Researcher: The target is a bacterial killer suppression protein.

Target sequence: MEIRAKGKLKAALESEAECKRQYGSDMTKKIMLRQNVLRAAGSLADFWPPNSGPERCHELKGDLAGTFSIDLKQPFRLLFVPIEESPPSDRSDEQSRWTSITKVEIVGIEDTHG

Starting minibinder sequence: SLPAIEVLAGILELIAAPYPLDENDFEELDKVIYKAAAKLKKEDTSEEEKQALKKQAKRRAKVLKKKGEKKKVKLVNLMIKKLSQ

Predicted structure:
């Protein structure tokens, strides 16, 4: 999959040294691993069904609907959103929707449990 | 989208980095090597690019073996095997 980022996230994702400065060595290891996992995927459907595998990929609910999460070092998550592409012809099939997601923007590295 | 050969090169550098890896990390890296290798078989990557990465992987494996990093060596050898298929 294609991965994009902006600002400080882009700096950290493009430089191991900068990633270590912002997040430390253990987190940098997980961030780099998850980036490679996303890049190796053909689409988001490679992580289907939701919450499967070590990534526990799933869509967030409520106000954050449209944002996806994969696990980093607990309790941190890598958050990303789909970049607009041609929509599938049938939106009732969630697996087909994930198949259409081939470009994402990383929007956060967050502790979701405070 | 990033070619599978570039994904494998990034994985090689992550394995060779001086980070300690735990058992979960080794399992995850094993899986991502298989996934990237499967993608590589579907792409028209040149034999020259595959051989260049294989040569780099062999150099990294030699250094890791001298350092006693047996589990990291196993991952790199898995990558070398996949590049040879």
């Amino acid at each position: 999959m294609e991965i994009r980022a902006k600002g400080k996230l882009k700096a950290a994702l493009e430089s191991e040294a900068e990633c270590k400065r912002q997040y430390g060595s253990d987190m940098t290891k997980k961030i780099m691993l998850r980036q490679n996992v996303l890049r190796a995927a053909g689409s988001l459907a490679d992580f289907w069904p939701p919450n499967s595998g070590p990534e526990r990929c799933h869509e967030l609910k409520g106000d954050l609907a449209g944002t996806f999460s994969i696990d980093l070092k607990q309790p941190f998550r890598l958050l990303f959103v789909p970049i607009e592409e041609s929509p599938p012809s049938d939106r009732s099939d969630e697996q087909s929707r994930w198949t259409s997601i081939t470009k994402v923007e990383i929007v956060g590295i967050e502790d979701t449990h405070g | 989208s990033l070619p599978a050969i570039e994904v494998l090169a990034g994985i090689l550098e992550l394995i060779a980095a001086p980070y300690p890896l735990d058992e979960n990390d080794f399992e995850e890296l094993d899986k991502v090597i298989y996934k990237a290798a499967a993608k590589l078989k579907k792409e028209d990557t040149s034999e020259e690019e595959k051989q260049a990465l294989k040569k780099q992987a062999k150099r990294r494996a030699k250094v890791l073996k001298k350092k006693g990093e047996k589990k990291k060596v196993k991952l790199v050898n898995l990558m070398i095997k996949k590049l040879s298929q």

Modeller: Every structure and every effect on binding here is computed rather than measured.

Researcher: The first trial changes binder Lys39 to Arg, in helix 2. Gain, loss or no change?

Modeller: A predicted gain. Lysine hydrogen-bonds to the backbone of the target's own Arg39. Arginine keeps that bond and also rests against target Ala40, so its longer, flat-ended side chain may cover this patch better. The variant becomes the template, the best design so far, on which the next mutation is made.

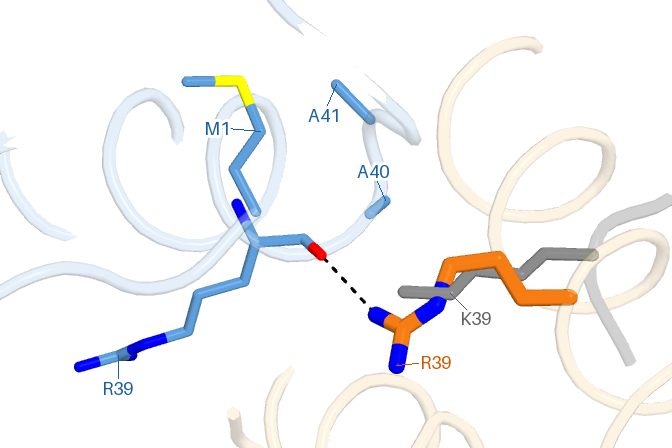
Binder Lys39 to Arg, with the old side chain in gray, the new one in orange, and target residues including Arg39 and Ala40 in blue. Each close-up shows one of several predicted models, with close polar atoms joined by dashes; a bond that most other predictions lack is treated as absent in the text.

Researcher: Would Val32 to Ala, also in helix 2, make the binder better?

Modeller: Probably, yes, and it is carried forward. Valine lies against target Asn36 and Val37, whereas alanine only grazes target Ala40. Elsewhere, binder Tyr19 reaches target Met32, and binder Glu28 loses its salt bridge to target Lys30. These contacts don't clearly explain the gain; alanine's greater preference for helices may contribute.

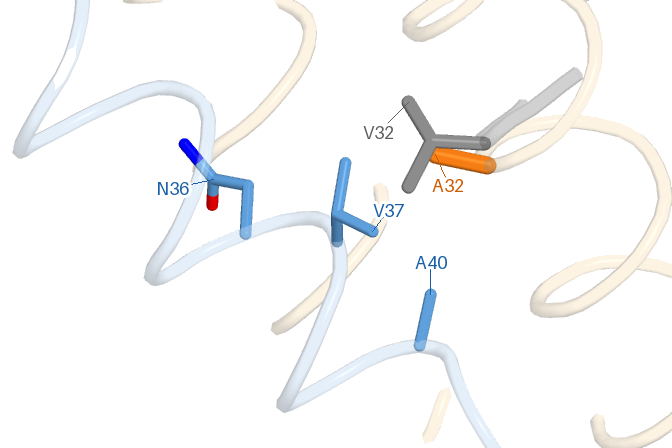
Binder Val32 to Ala, with target Asn36, Val37 and Ala40.

Researcher: Would a variant with Lys35 to Ala, further along that helix, be preferred over the template?

Modeller: No; neither is predicted to bind better. Both side chains touch target Ala40, so that contact doesn't need lysine's charged tip. Binder Asn24 and Glu27 pick up target Pro54, and binder Ala32 meets target Val37, while binder Tyr19 leaves target Met32. The template keeps Lys35.

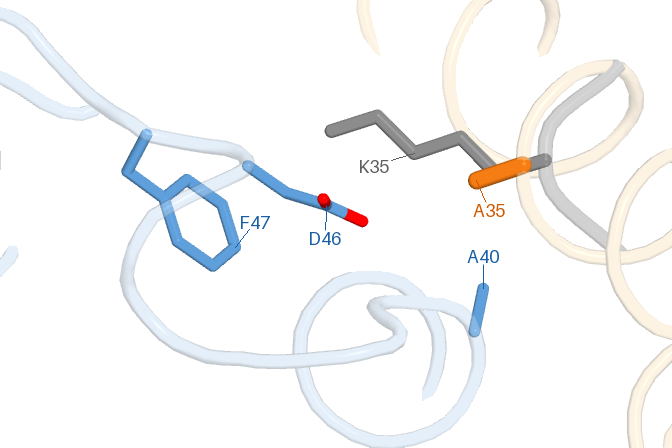
Binder Lys35 to Ala, with target Ala40, Asp46 and Phe47.

Researcher: With binder Arg39 to Tyr, does the design still hold onto the target as well as before?

Modeller: No, it is predicted to hold on far less well. Arginine hydrogen-bonds to the backbone of target Arg39, but with tyrosine the binder cannot be placed reliably, so its contacts are unknown. A rigid ring may be unable to supply the bond that flexible lysine and arginine both make. Arginine stays.

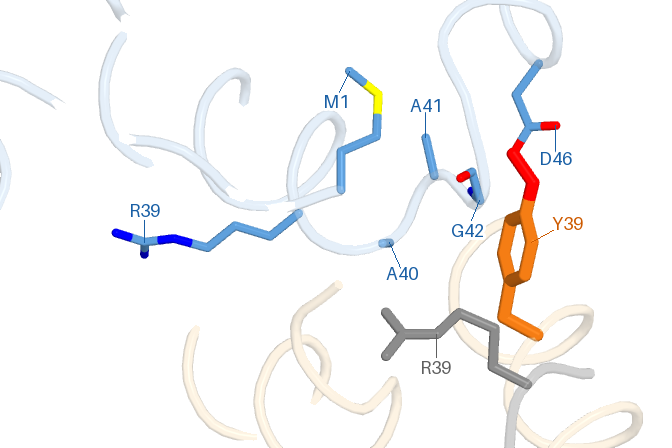
Binder Arg39 to Tyr, with target Arg39, Ala40, Ala41 and Gly42.

Researcher: For binder Ala32 to Leu, which way does binding move?

Modeller: Neither way appreciably, in the prediction, so alanine remains. Leucine restores valine's contacts with target Asn36 and Val37, while binder Tyr19 trades packing against target Lys20 and Met32 for Thr28. Since leucine matches alanine, small size is unlikely to be the requirement. Both suit a helix better than valine, which branches close to the backbone.

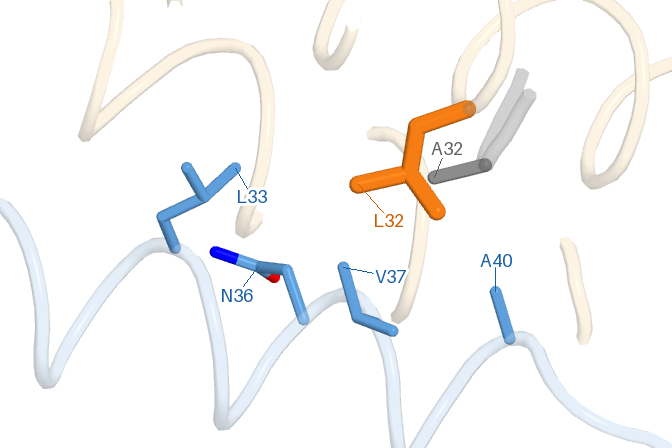
Binder Ala32 to Leu, with target Leu33, Asn36, Val37 and Ala40.

Researcher: What would Val7 to Tyr, in the binder's helix 1, do to complex formation?

Modeller: Complex formation is predicted to be strongly disfavoured. Valine sits against target Arg39 and Ala40, and the tyrosine variant has no dependable docked arrangement. There may be too little room here for an aromatic ring. The template retains valine.

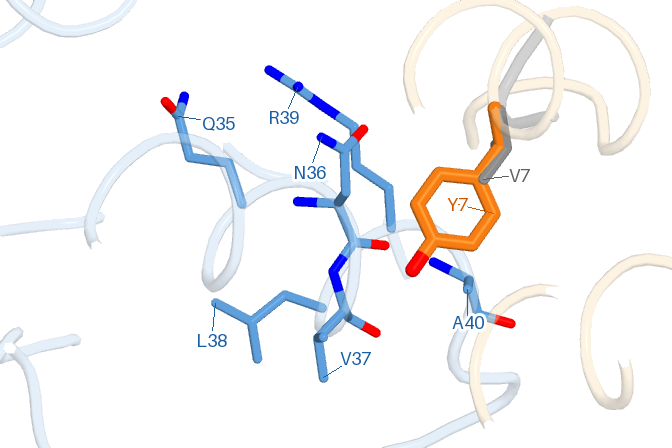
Binder Val7 to Tyr, laid onto the earlier design's pose, with target Asn36, Arg39 and Ala40.

Researcher: Gain, loss or no change from binder Glu28 to Asp, in helix 2?

Modeller: A large predicted loss, so it is not kept. Both acids form a salt bridge with target Arg34 and lie near the like charge of target Glu55. The shorter aspartate gives up packing against target Leu33 and Pro54, and binder Tyr19 loses target Met32. Aspartate seems to keep the repulsion while shedding the contacts that offset it.

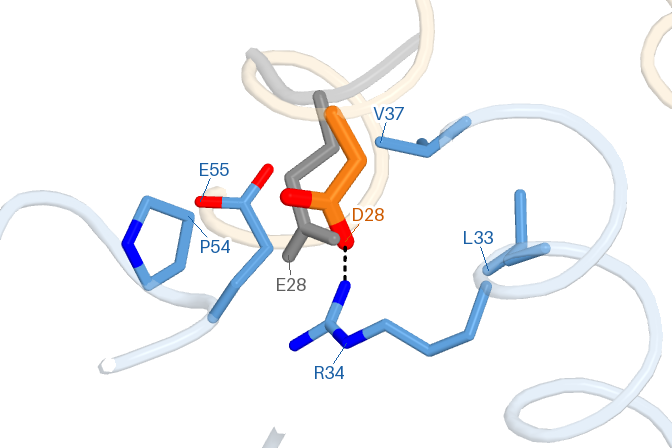
Binder Glu28 to Asp, with target Leu33, Arg34, Pro54 and Glu55.

Researcher: Would Val7 to Leu make the binder better?

Modeller: Probably not; it looks far worse. Where valine fits against target Arg39 and Ala40, leucine leaves the binder's position uncertain. It is just one carbon larger and still hydrophobic, so together with tyrosine it suggests a tight limit on size or shape. Valine stays.

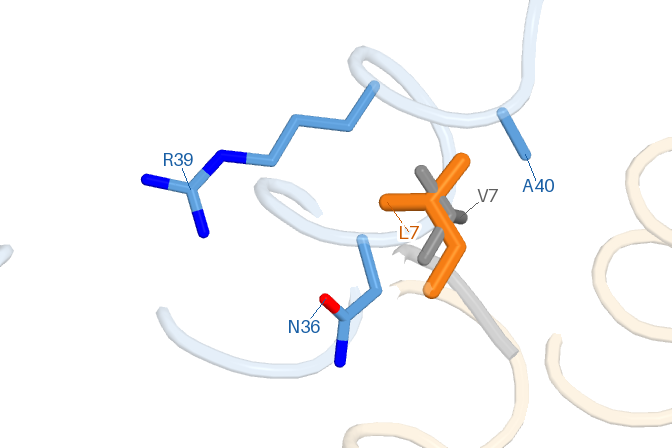
Binder Val7 to Leu, with target Asn36, Arg39 and Ala40.

Researcher: Would Leu21 to Arg, in the loop between those binder helices, be preferred for engaging the target?

Modeller: No, the template is predicted to bind far better and is retained. Leucine leans on target Lys29, whose long hydrocarbon stem offers a nonpolar surface. The arginine variant yields no trustworthy complex, plausibly because it puts a positive charge beside that lysine.

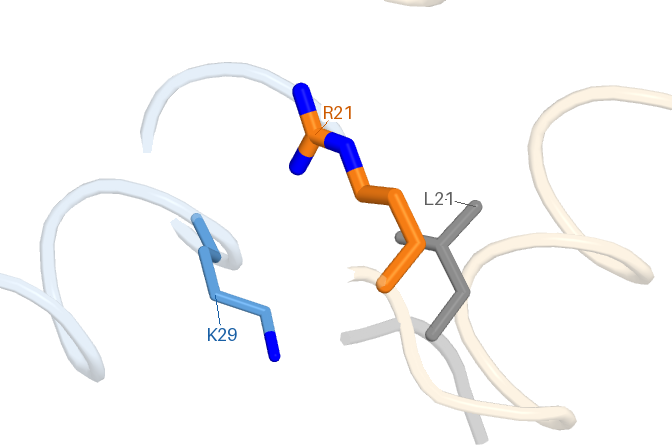
Binder Leu21 to Arg, with target Lys29.

Researcher: After Asp25 to Asn, in helix 2, does the binder hold on as well as before?

Modeller: No, its modelled hold is much weaker. Aspartate forms salt bridges with target Lys29 and Lys30 and touches target Leu33. Asparagine has nearly the same shape but no charge, and no reliable binding arrangement emerges. That points to the negative charge as the important feature, and aspartate remains.

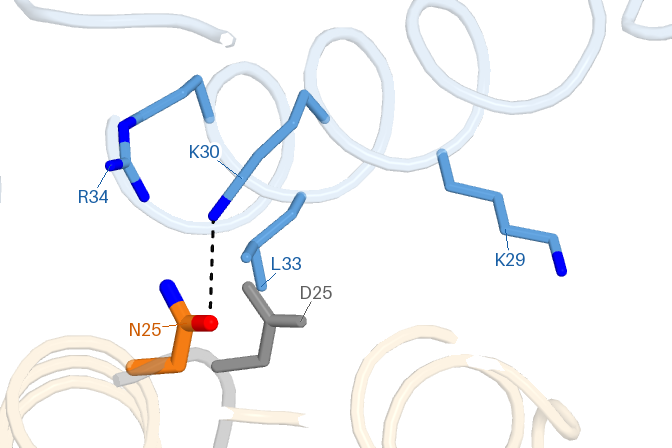
Binder Asp25 to Asn, with target Lys29, Lys30 and Leu33.

Researcher: For binder Leu14 to Phe, in helix 1, what is the direction of any change?

Modeller: Upward: predicted binding improves. Leucine contacts target Met32 and Leu33; phenylalanine keeps both and extends to target Lys29. The broad ring probably covers this nonpolar stretch of target helix more fully, although binder Tyr19 loses packing against target Glu16, Lys20 and Met32. Phe14 joins the template.

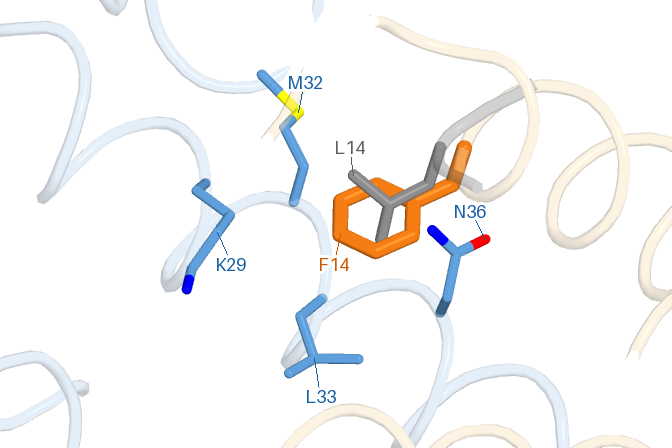
Binder Leu14 to Phe, with target Lys29, Met32 and Leu33.

Researcher: How would Asp22 to Glu, in the binder's loop, affect complex formation?

Modeller: It is predicted to leave it about the same. Either acid makes a salt bridge with target Lys30, suggesting that the loop and the flexible lysine can accommodate the extra length. The template keeps Asp22.

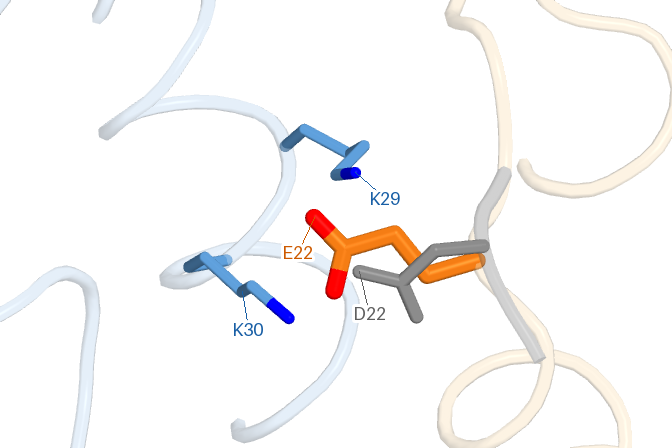
Binder Asp22 to Glu, with target Lys29 and Lys30.

Researcher: Gain, loss or no change from binder Phe14 to Met?

Modeller: A large computed loss. Methionine touches the same target residues, Lys29, Met32 and Leu33, so the contacts alone don't explain it. Perhaps a slender, flexible chain fills the space less well than a rigid ring. Phenylalanine stays.

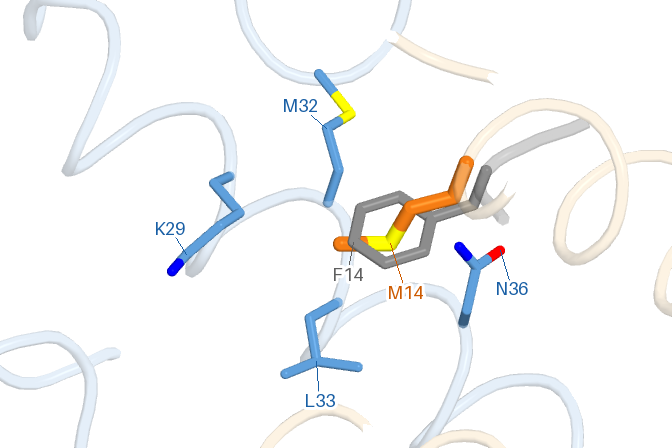
Binder Phe14 to Met, with target Lys29, Met32 and Leu33.

Researcher: Would Leu29 to Tyr, in helix 2, improve the binder?

Modeller: Probably not; it looks much worse, and leucine is kept. Binder Leu29 meets target Leu33 in a simple hydrophobic pairing, while the tyrosine variant finds no convincing position on the target. Binder Phe14 and Asp25 also gather around that target leucine, so a bulky ring with a polar tip may crowd them.

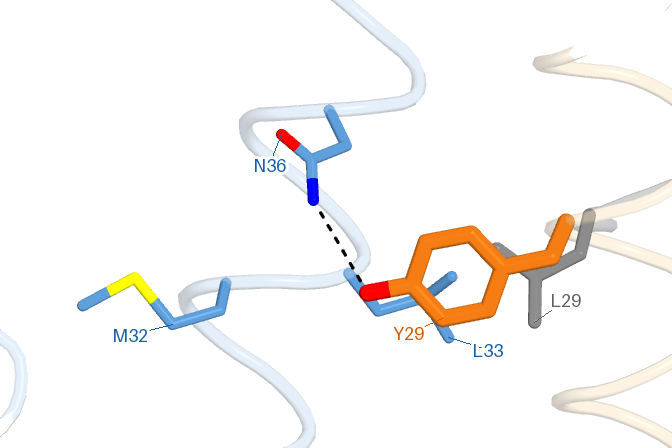
Binder Leu29 to Tyr, with target Met32, Leu33 and Asn36.

Researcher: Would binder Lys35 to Ala be preferred on the present template, which carries Phe14?

Modeller: Yes, it is predicted to bind better, and it is carried forward. Lysine here touches target Ala40 and Asp46, and alanine keeps only Ala40. Binder Ser1 now meets target Glu2, and binder Tyr19 regains packing against target Glu16 and Lys20. The local contacts offer no clear reason, but the same mutation was neutral with binder Leu14, so its effect appears to depend on the surrounding design.

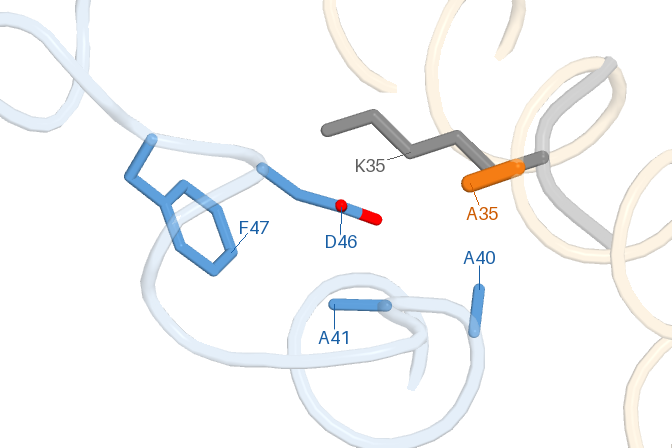
Binder Lys35 to Ala, with target Ala40, Ala41, Asp46 and Phe47.

Researcher: With Glu28 to Ala, does the binder still hold onto the target as well?

Modeller: Yes, and even better, according to the prediction. Alanine gives up the salt bridge to target Arg34 and the contact with target Leu33, but still touches target Pro54 and puts no charge near target Glu55. Binder Asn24 gains hydrogen bonds to target Arg34 and the backbone of target Pro54. Aspartate kept the charge and lost the packing, so touching Pro54 without repulsion may matter more than the salt bridge. Ala28 enters the template.

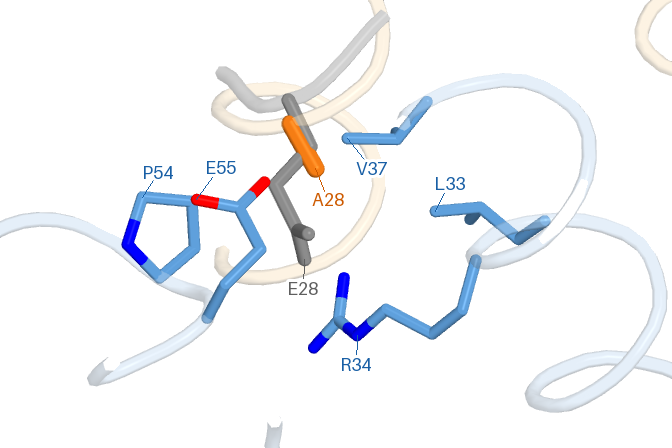
Binder Glu28 to Ala, with target Leu33, Arg34, Pro54 and Glu55.

Researcher: Which way does binding go with Ile11 to Val, in the binder's helix 1?

Modeller: No clear change is predicted. Both side chains rest against target Asn36, so isoleucine's extra carbon seems to add little. The template keeps Ile11.

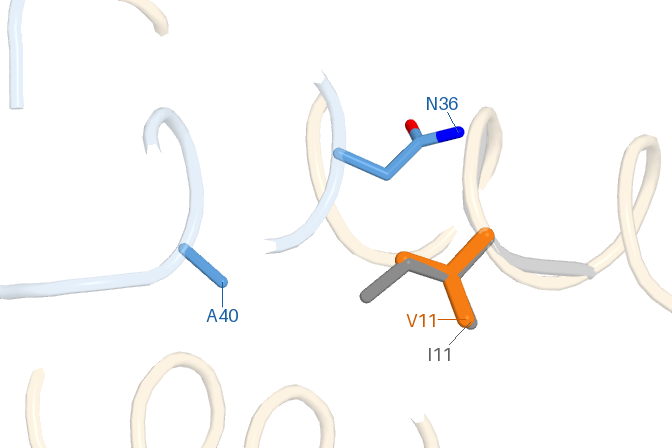
Binder Ile11 to Val, with target Asn36 and Ala40.

Researcher: Which design ranks best overall?

Modeller: The one combining Leu14 to Phe, Glu28 to Ala, Val32 to Ala, Lys35 to Ala and Lys39 to Arg. It is predicted to bind far better than the start, with a confidently modelled interface.

Its sequence: SLPAIEVLAGILEFIAAPYPLDENDFEALDKAIYAAAARLKKEDTSEEEKQALKKQAKRRAKVLKKKGEKKKVKLVNLMIKKLSQ

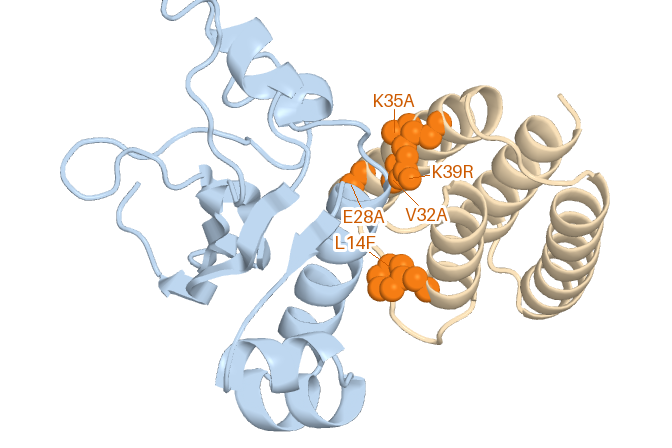
The whole final complex, with the target in pale blue, the binder in pale orange and the side chains that differ from the start as orange spheres.

Researcher: What does this target want from a binder?

Modeller: The predictions favour closely fitted nonpolar side chains along the target helix from Lys29 to Ala40. On the binder, that means valine at 7, isoleucine or valine at 11, phenylalanine at 14, and leucines at 21 and 29.

They also favour acids facing target Lys29 and Lys30: binder Asp25, with either acid at 22. Binder Tyr19 hydrogen-bonds to target Glu16, and binder Asn24 to target Lys30 and Arg34, though neither position is varied. At binder position 39, arginine does best, bonding to the target backbone. Alanine suits binder positions 28, 32 and, alongside Phe14, 35; leucine also serves at 32.

The predictions argue against enlarging binder Val7, placing tyrosine at 29 or 39, putting arginine at 21, neutralising Asp25, or using methionine at 14 or aspartate at 28.